A nanobody against a bacterial lipoprotein

A histidine stands out on the face of this bacterial lipoprotein, the lone aromatic side chain in a patch of strands and loops made largely of threonine, glycine and other small residues. That patch was the site in question for a nanobody, which was mutated one or two residues at a time. Each mutant was built on the best design so far, the incumbent, and compared with it. Nothing here was measured: every structure and every effect on binding is a computed prediction.

The target sequence was: MKKLFLLLLTAFIFIGCSSDDDTIYDFIGTWSGTYEGSDKGDFNFVVASDGKLTGTMHSTVKDENYVITGNVTDTGDLTGVIGTPSDGDFHGTLTREDKKGTGGWTNSVPTPTRAGTWTGAKNKQ

The starting nanobody was: DVQLQESGGGLVQAGGSLRLSCAASGSVSRFLVMGWWRQAPGKEREFVARILKDGSTLLADSVKGRFTISIDSAENTLALQMNRLKPEDTAVYYCFAWHRAPYWGQGTQVTVSS

Predicted complex (target, then binder):
């Protein structure tokens, strides 16, 4: 967490050198929220300056953690996978105006296949 | 914005087949995810199948091996081929697509009689 925060500060400086109106800037940082459906829990992820997303979902039902990785575009489109290399998807949209996100997810490991929705928001610094 | 319209539902006997189609306004290539969900009377809407932009698919365990999800690029439609239908597959089937927000179709009724 502390290391990721330092990387974001470094990446922010790097972005500033590349574009005055880089729209990915509004999405850089730590995001968290909850997910629900046939499984439920919480998640957090970090969006880096290159749009790379890394994070963790925690199931309160299974008491298990799942890795999430993916990308966020400058329009806020989020495409991600659950697991390595991929046991499911974690998709959605981040909105710069209200700093919120929504989407859906699927996870086929462990069986049975689970699916649902998620909501989240950008964390304060 | 995005409009989704399902077709192909109806009444079928157990063991039969149906093919659902979902027409979308605009190109289906714009969606991060498309899929099918269903809702039986008195139950919550449940996941059936989804297909990602890269073509990878996932189906619910209860329909795996019986249902196939695909995109027909020439027709600009999402399809769900449903084989070996069971009475428990009776539900309203909803087309779903994600492009910056979730979009749902109006639903099409599938009724499987024993």
């Amino acid at each position: 967490m502390k290391k990721l925060f330092l990387l974001l500060l470094t990446a922010f400086i790097f972005i500033g050198c590349s574009s005055d109106d880089d729209t990915i800037y509004d999405f850089i940082g730590t995001w968290s929220g909850t997910y629900e459906g046939s499984d439920k829990g919480d998640f957090n992820f970090v969006v880096a300056s290159d749009g790379k997303l890394t994070g963790t979902m925690h199931s309160t039902v299974k008491d298990e953690n799942y890795v999430i990785t993916g990308n966020v575009t400058d329009t806020g489109d989020l495409t991600g996978v659950i697991g390595t290399p991929s046991d499911g998807d974690f998709h959605g949209t981040l909105t710069r105006e209200d700093k919120k996100g929504t989407g859906g997810w699927t996870n086929s490991v462990p069986t049975p296949t689970r699916a649902g929705t998620w909501t989240g928001a950008k964390n304060k610094q | 914005d995005v409009q989704l319209q399902e077709s192909g539902g109806g009444l079928v006997q157990a063991g039969g087949s149906l093919r659902l189609s979902c027409a979308a306004s605009g190109s289906v290539s714009r969606f991060l995810v498309m899929g099918w969900w269903r809702q039986a009377p008195g139950k919550e809407r449940e996941f059936v199948a989804r297909i990602l932009k890269d073509g990878s698919t996932l189906l619910a365990d209860s329909v795996k091996g019986r249902f196939t999800i695909s995109i027909d690029s020439a027709e600009n439609t999402l399809a769900l081929q449903m084989n070996r239908l069971k009475p428990e597959d009776t539900a309203v089937y909803y087309c779903f697509a994600w492009h910056r927000a979730p979009y749902w179709g109006q639903g099409t009724q599938v009724t499987v009689s024993s």

The first mutant combined L59E in the binder's CDR2 with H99Y in its CDR3. The starting design could not be placed reliably on the target, so neither old residue had contacts to report. With the pair, the predicted affinity rose, and this mutant became the incumbent. E59 only grazed the target's T113, and Y99 made no lasting contact. The contacts did not explain the gain, and neither mutation could be credited alone.

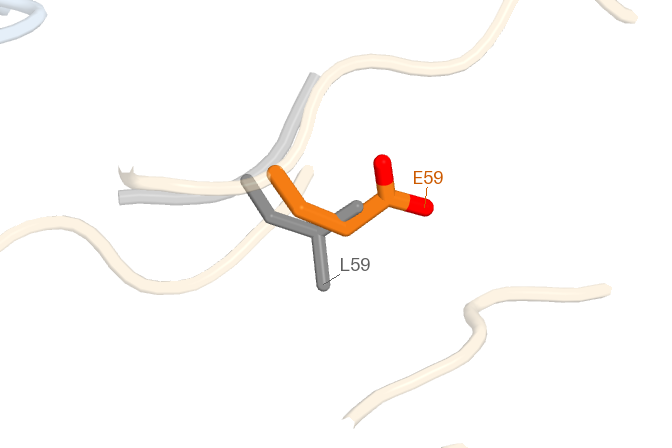
L59E, with no target residue near enough to draw; in the close-ups the old side chain is gray, the new one orange and target residues blue. Here and below, any dashes link polar atoms that lie close in one sampled model; the text goes by what most predictions agree on, which may be fewer bonds.

Next came L32F in CDR1, where the leucine lay against the target's T79. I'd call it a winner for predicted binding, and it was carried forward. The phenylalanine kept T79 and also reached the target's histidine, H91. A broad, flat ring probably covered more of this shallow surface than the branched leucine could.

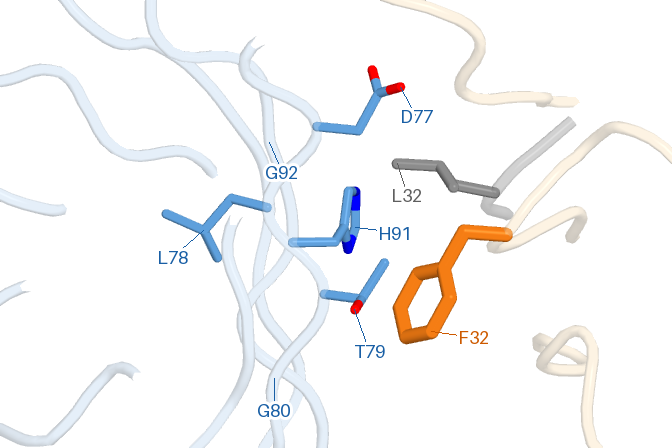
L32F beside target residues D77, L78, T79, G80, H91 and G92.

F32L and V33E then changed adjacent CDR1 residues. F32 had rested on the target's T79 and H91, and V33 on H91 as well. For this pair, the model expected binding to fall steeply, and it found no convincing arrangement of the complex. Leucine at 32 had already supported a bound structure, so suspicion fell mainly on the glutamate, which put a charge where a small hydrophobic group had met the histidine.

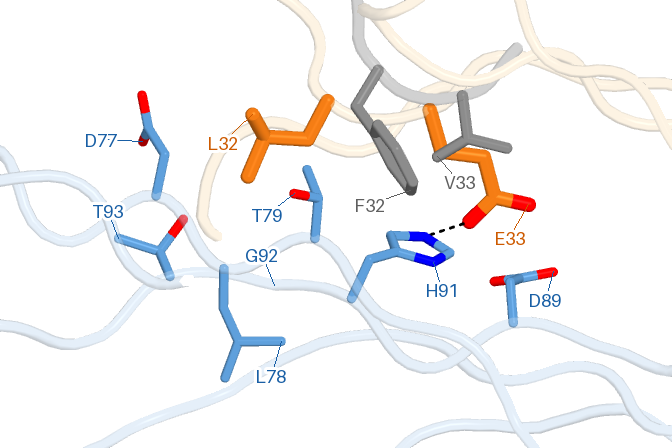
F32L and V33E, with target residues including T79, D89 and H91.

In CDR2, L52M was paired with L58Y. L52 had leaned on the target's D89, and L58 on its T106, S108 and T113. The mutations yielded a binder predicted to grip far less firmly than the incumbent, with no dependable placement on the target. A longer methionine or a bulkier tyrosine may have spoiled the fit of the compact leucines, but their effects could not be separated.

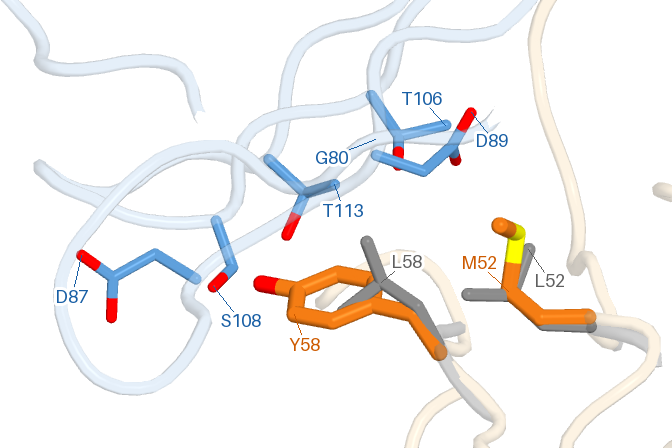
L52M and L58Y overlaid on the earlier design's pose, near target residues including D89, T106, S108 and T113.

W98Y altered a CDR3 tryptophan that spread across the target's H91, G92, T93, T102 and G103 and hydrogen-bonded to T93. Relative to the incumbent, it made the nanobody a much poorer binder in the prediction, and the binding mode became uncertain. Glycines in neighbouring strands leave a low spot where a large ring can lie close to the backbone. Tyrosine, though aromatic and able to hydrogen-bond, probably could not match both the area of the indole and the position of its donor.

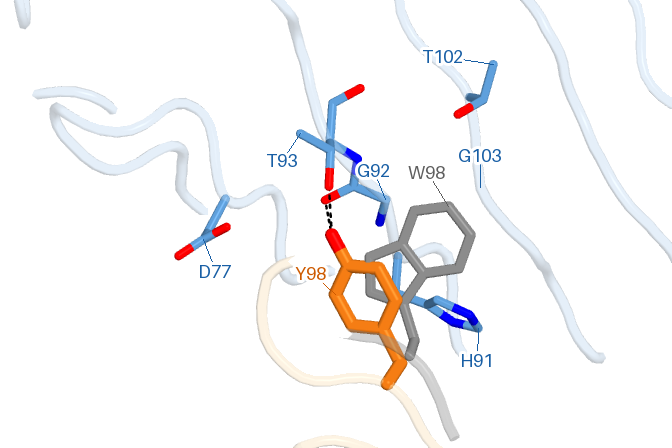
W98Y with target residues D77, H91, G92, T93, T102 and G103.

F32E put an acid in place of the binder's ring on target residues T79 and H91. With it, the computed affinity dropped sharply, and no trustworthy complex emerged. Glutamate likely gave up the flat packing surface, and it may also have been repelled by the target's nearby D77.

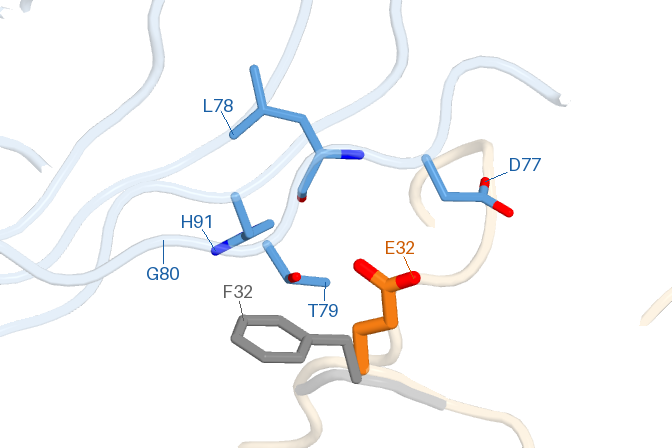
F32E superimposed on the earlier design's pose, with target residues including D77, T79 and H91.

R50P replaced a CDR2 arginine that formed a salt bridge with the target's D89 and a hydrogen bond with its T106. I'd call this one a heavy loser for predicted binding. The model could not settle on a docked position. Proline can make neither of those side-chain interactions, and it may have distorted the binder's own strand too, so this was not a clean test of charge.

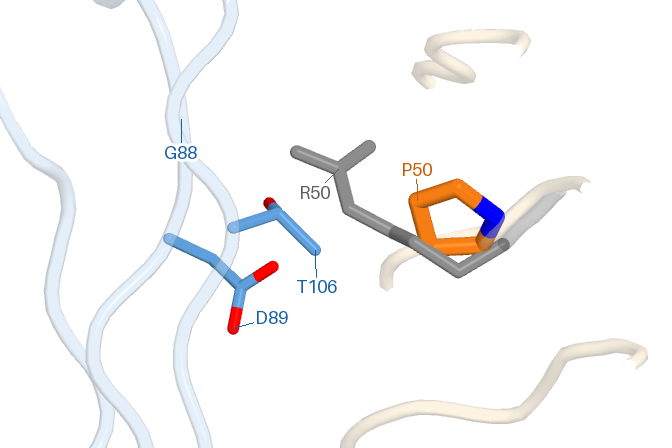
R50P laid onto the earlier design's pose, beside target residues G88, D89 and T106.

F96Q and W98L came together in CDR3. F96 had only brushed the target's H91, whereas W98 covered the hollow around its G92 and G103. The model expected a large fall in binding and gave no reliable structure for the complex. Given W98Y, loss of the indole seemed the likelier cause, although F96 may have helped to support the loop.

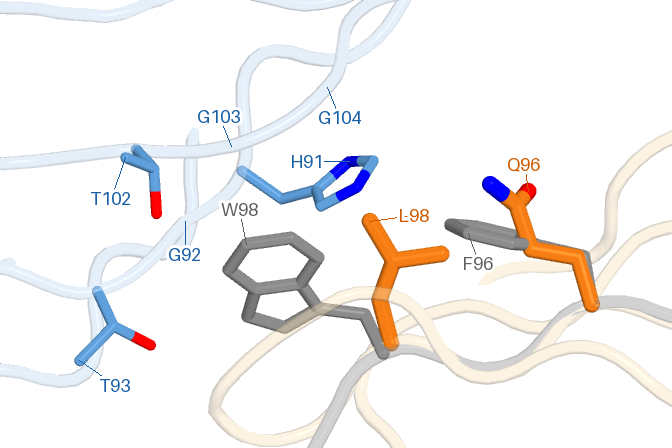
F96Q and W98L on the earlier design's pose, with target residues H91, G92, T93, T102, G103 and G104.

F32G with R50T removed the binder's ring from target residues T79 and H91, and its arginine from D89 and T106. Here too binding was expected to fall a long way, and the nanobody had no well-defined seat. Glycine offers no side chain to pack, and threonine is short and uncharged, so either mutation might have been enough.

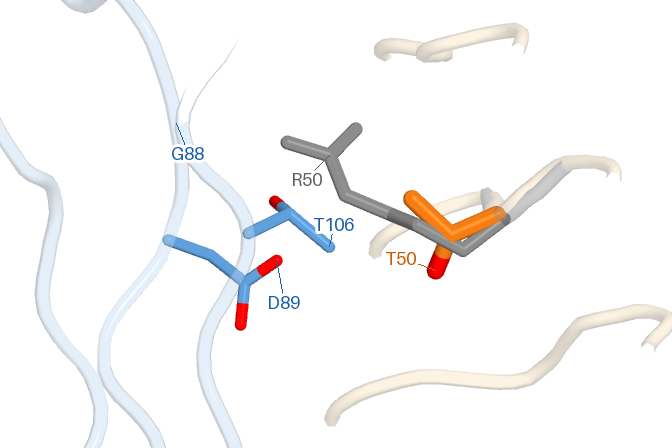
R50T with target residues G88, D89 and T106.

V33F enlarged the CDR1 valine that touched the target's H91. It went down as a large predicted regression from the incumbent, without a credible bound structure. An aromatic ring had helped at the binder's position 32, but next door there was apparently room only for something small.

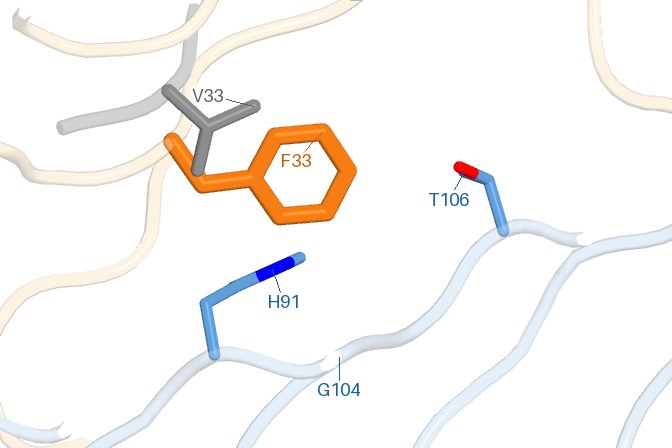
V33F near target residues H91, G104 and T106.

R50E and R100E reversed two of the binder's charges. R50 had paired with the target's D89, while R100 in CDR3 had a salt bridge to the target's D77, hydrogen bonds to the side chain and backbone of T75, and a bond from its own backbone to T93. The result was a binder predicted to hold on far more weakly than the incumbent, with no clear orientation. Setting glutamates opposite aspartates plausibly caused repulsion, but the pair did not show whether both arginines mattered.

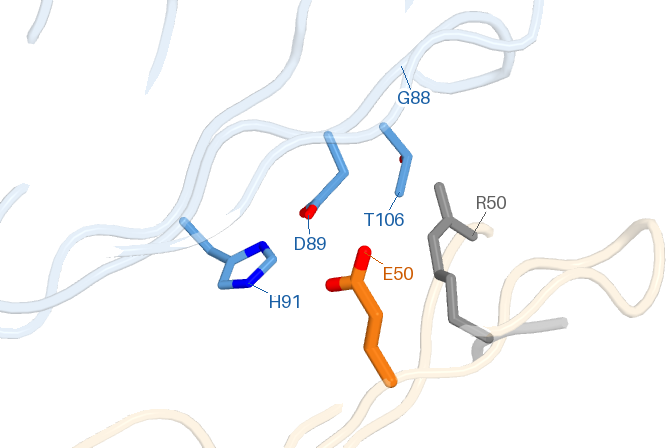
R50E among target residues G88, D89, H91 and T106.

L52V and L58R returned to the CDR2 leucines, the first lying on the target's D89 and the second on its T106, S108 and T113. Relative to the incumbent, they made a far poorer predicted binder, which could not be positioned with confidence. Valine may have been too short, or arginine too long and polar for the space. Again the blame could not be divided.

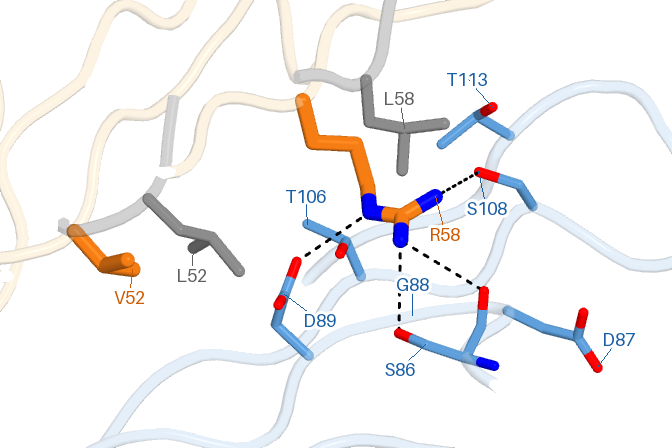
L52V and L58R, with target residues including D87, D89, T106, S108 and T113.

F32H offered a smaller, more polar ring where the binder's phenylalanine met target residues T79 and H91. With it, the predicted affinity fell, though less drastically than with F32E. The complex still formed in the model, but H32 lay against the target's D77 and T79 and no longer against H91, and the binder's W98 lost its hydrogen bond to the target's T93. I read this as a ring preserving part of the fit, with the more hydrophobic phenylalanine better suited to spanning T79 and H91.

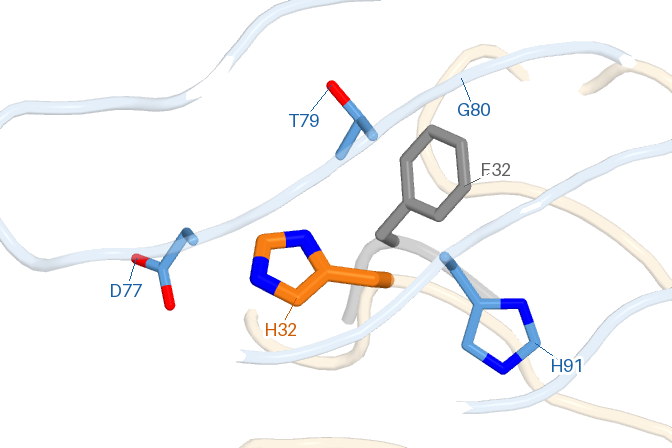
F32H beside target residues D77, T79, G80 and H91.

L52P changed only the CDR2 leucine resting on the target's D89. On the prediction, I'd call it a loser by a wide margin, and there was no dependable complex to inspect. Position 52 was thus sensitive by itself, although proline could have acted by bending the loop as much as by removing the leucine's packing.

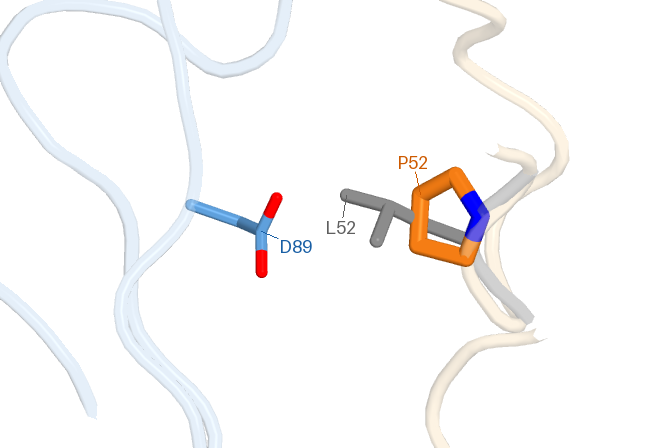
L52P next to the target's D89.

V33Y and R100F introduced aromatics in place of the valine on the target's H91 and the arginine that engaged its T75, D77 and T93. For these, the model expected binding to fall severely, and the docking was left unresolved. Crowding at the binder's position 33, as suspected for V33F, would have sufficed, so little could be concluded about R100F.

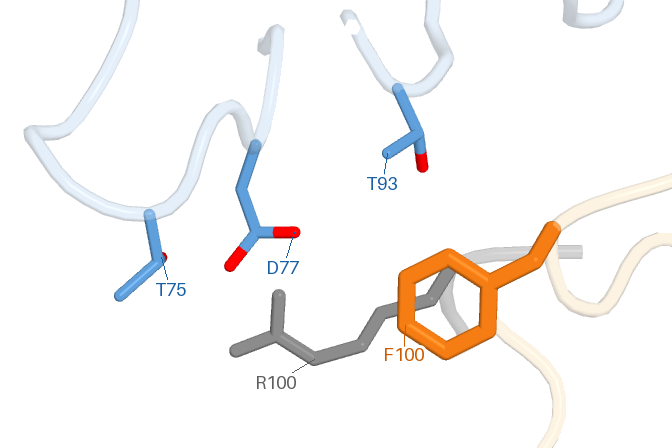
R100F with target residues T75, D77 and T93.

R100G removed that arginine's side chain altogether, the part that had bonded to the target's T75 and D77. It went down as a large predicted improvement and became the new incumbent. G100 retained just the backbone hydrogen bond to the target's T93. Across the interface, the binder's R50 gained a hydrogen bond to the backbone of the target's P85, and the binder's L52 and S56 both settled against that proline, while L58 lost its packing on the target's T106. Perhaps shedding the long side chain, or loosening the CDR3 backbone, let the nanobody shift and bring CDR2 closer to the P85 loop. A salt bridge that looked valuable was apparently worth less than the fit available without it.

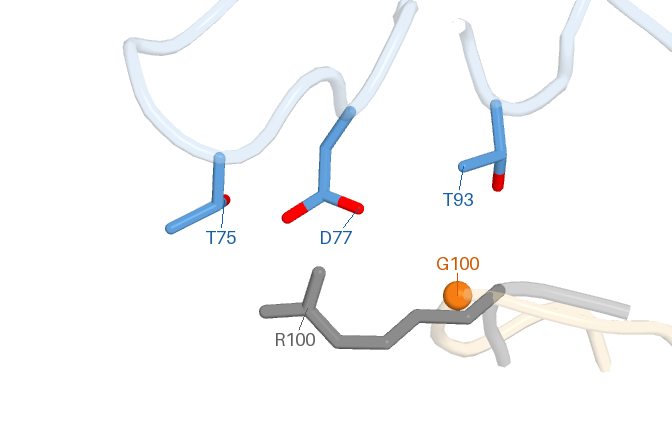
R100G with target residues T75, D77 and T93.

V33E was then tried alone on this background, replacing the valine against the target's H91. It yielded a binder predicted to grip far less firmly than the incumbent, and no reliable binding mode remained. This supported the earlier suspicion about the glutamate. Along with V33F, it suggested a snug position that tolerated a larger side chain poorly, whether charged or aromatic.

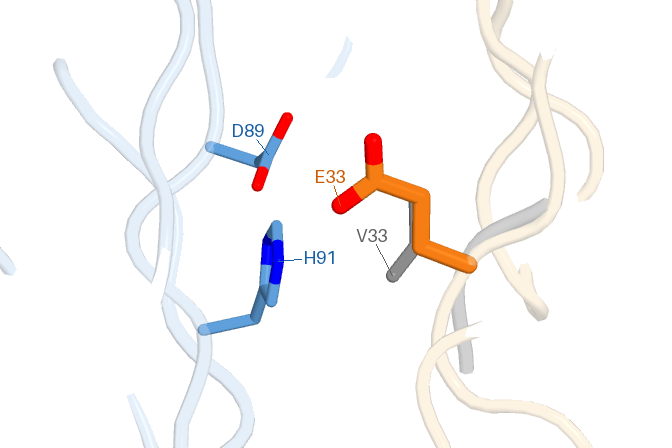
V33E overlaid on the earlier design's pose, with target residues D89 and H91.

S56I in CDR2 was combined with A101M in CDR3. The serine had lain against the target's P85, and the alanine had scarcely reached its T93. Relative to the incumbent, the pair made a roughly equivalent binder in the prediction and was not kept. I56 still met P85, and M101 still only skimmed T93, so the added hydrophobic bulk seemed to find nothing new to cover.

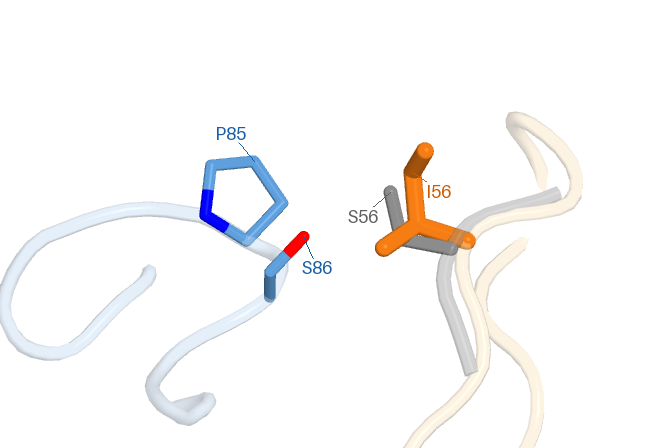
S56I beside target residues P85 and S86.

A101V changed the same CDR3 alanine, with its glancing contact to the target's T93, on its own. The predicted affinity stayed about where it was, and the incumbent remained. Valine touched T93 just as lightly, as one might expect at the rim of an interface.

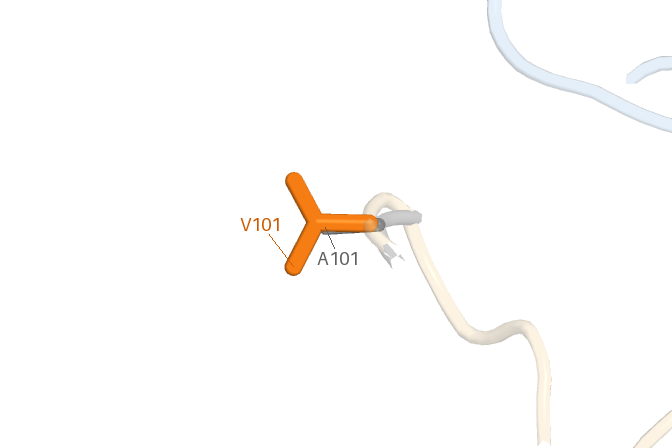
A101V, with no target residue close enough to be drawn.

The best design overall was the one that emerged with R100G, carrying L32F, L59E, H99Y and R100G. It was predicted to bind far better than the starting nanobody, with a confidently modelled interface.

Its sequence was: DVQLQESGGGLVQAGGSLRLSCAASGSVSRFFVMGWWRQAPGKEREFVARILKDGSTLEADSVKGRFTISIDSAENTLALQMNRLKPEDTAVYYCFAWYGAPYWGQGTQVTVSS

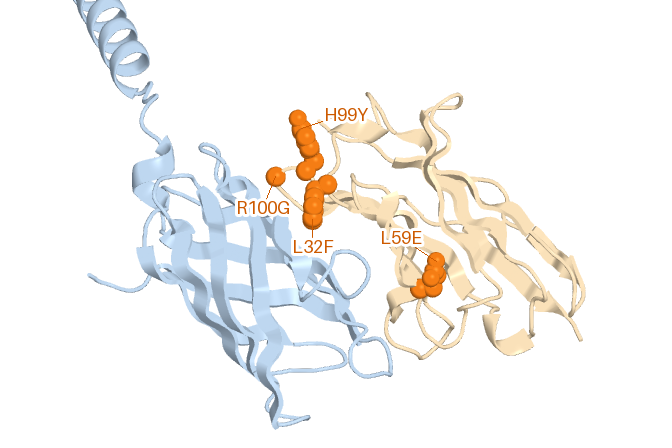
The whole final complex, with the target pale blue, the binder pale orange and the side chains that differ from the start as orange spheres.

What the predictions favored against this target was a close fit around its H91, supplied by three binder residues: phenylalanine at 32 reaching across to the target's T79, a small valine at 33, and tryptophan at 98 lying over the target's G92 and G103 and hydrogen-bonding to T93. In CDR2 they favored arginine at 50, engaging the target's D89, T106 and P85 backbone, together with leucine at 52 against P85 and D89. The binder's L58 covered the target's S108 and T113, though it was never mutated alone. The framework also took part without being tested, with W37 on the target's A115, F47 on its T106, T113 and A115, and D61 touching its P112 and hydrogen-bonding to T113.

At the binder's position 100 the predictions preferred glycine to arginine, keeping only a backbone bond. E59 and Y99 helped as a pair for no evident reason, and positions 56 and 101 accepted the larger hydrophobic residues tried without benefit. The things to avoid in the binder, by these predictions, were an acid or a polar ring at 32, bulk or negative charge at 33, a smaller side chain at 98, loss of the arginine at 50, and proline at 50 or 52.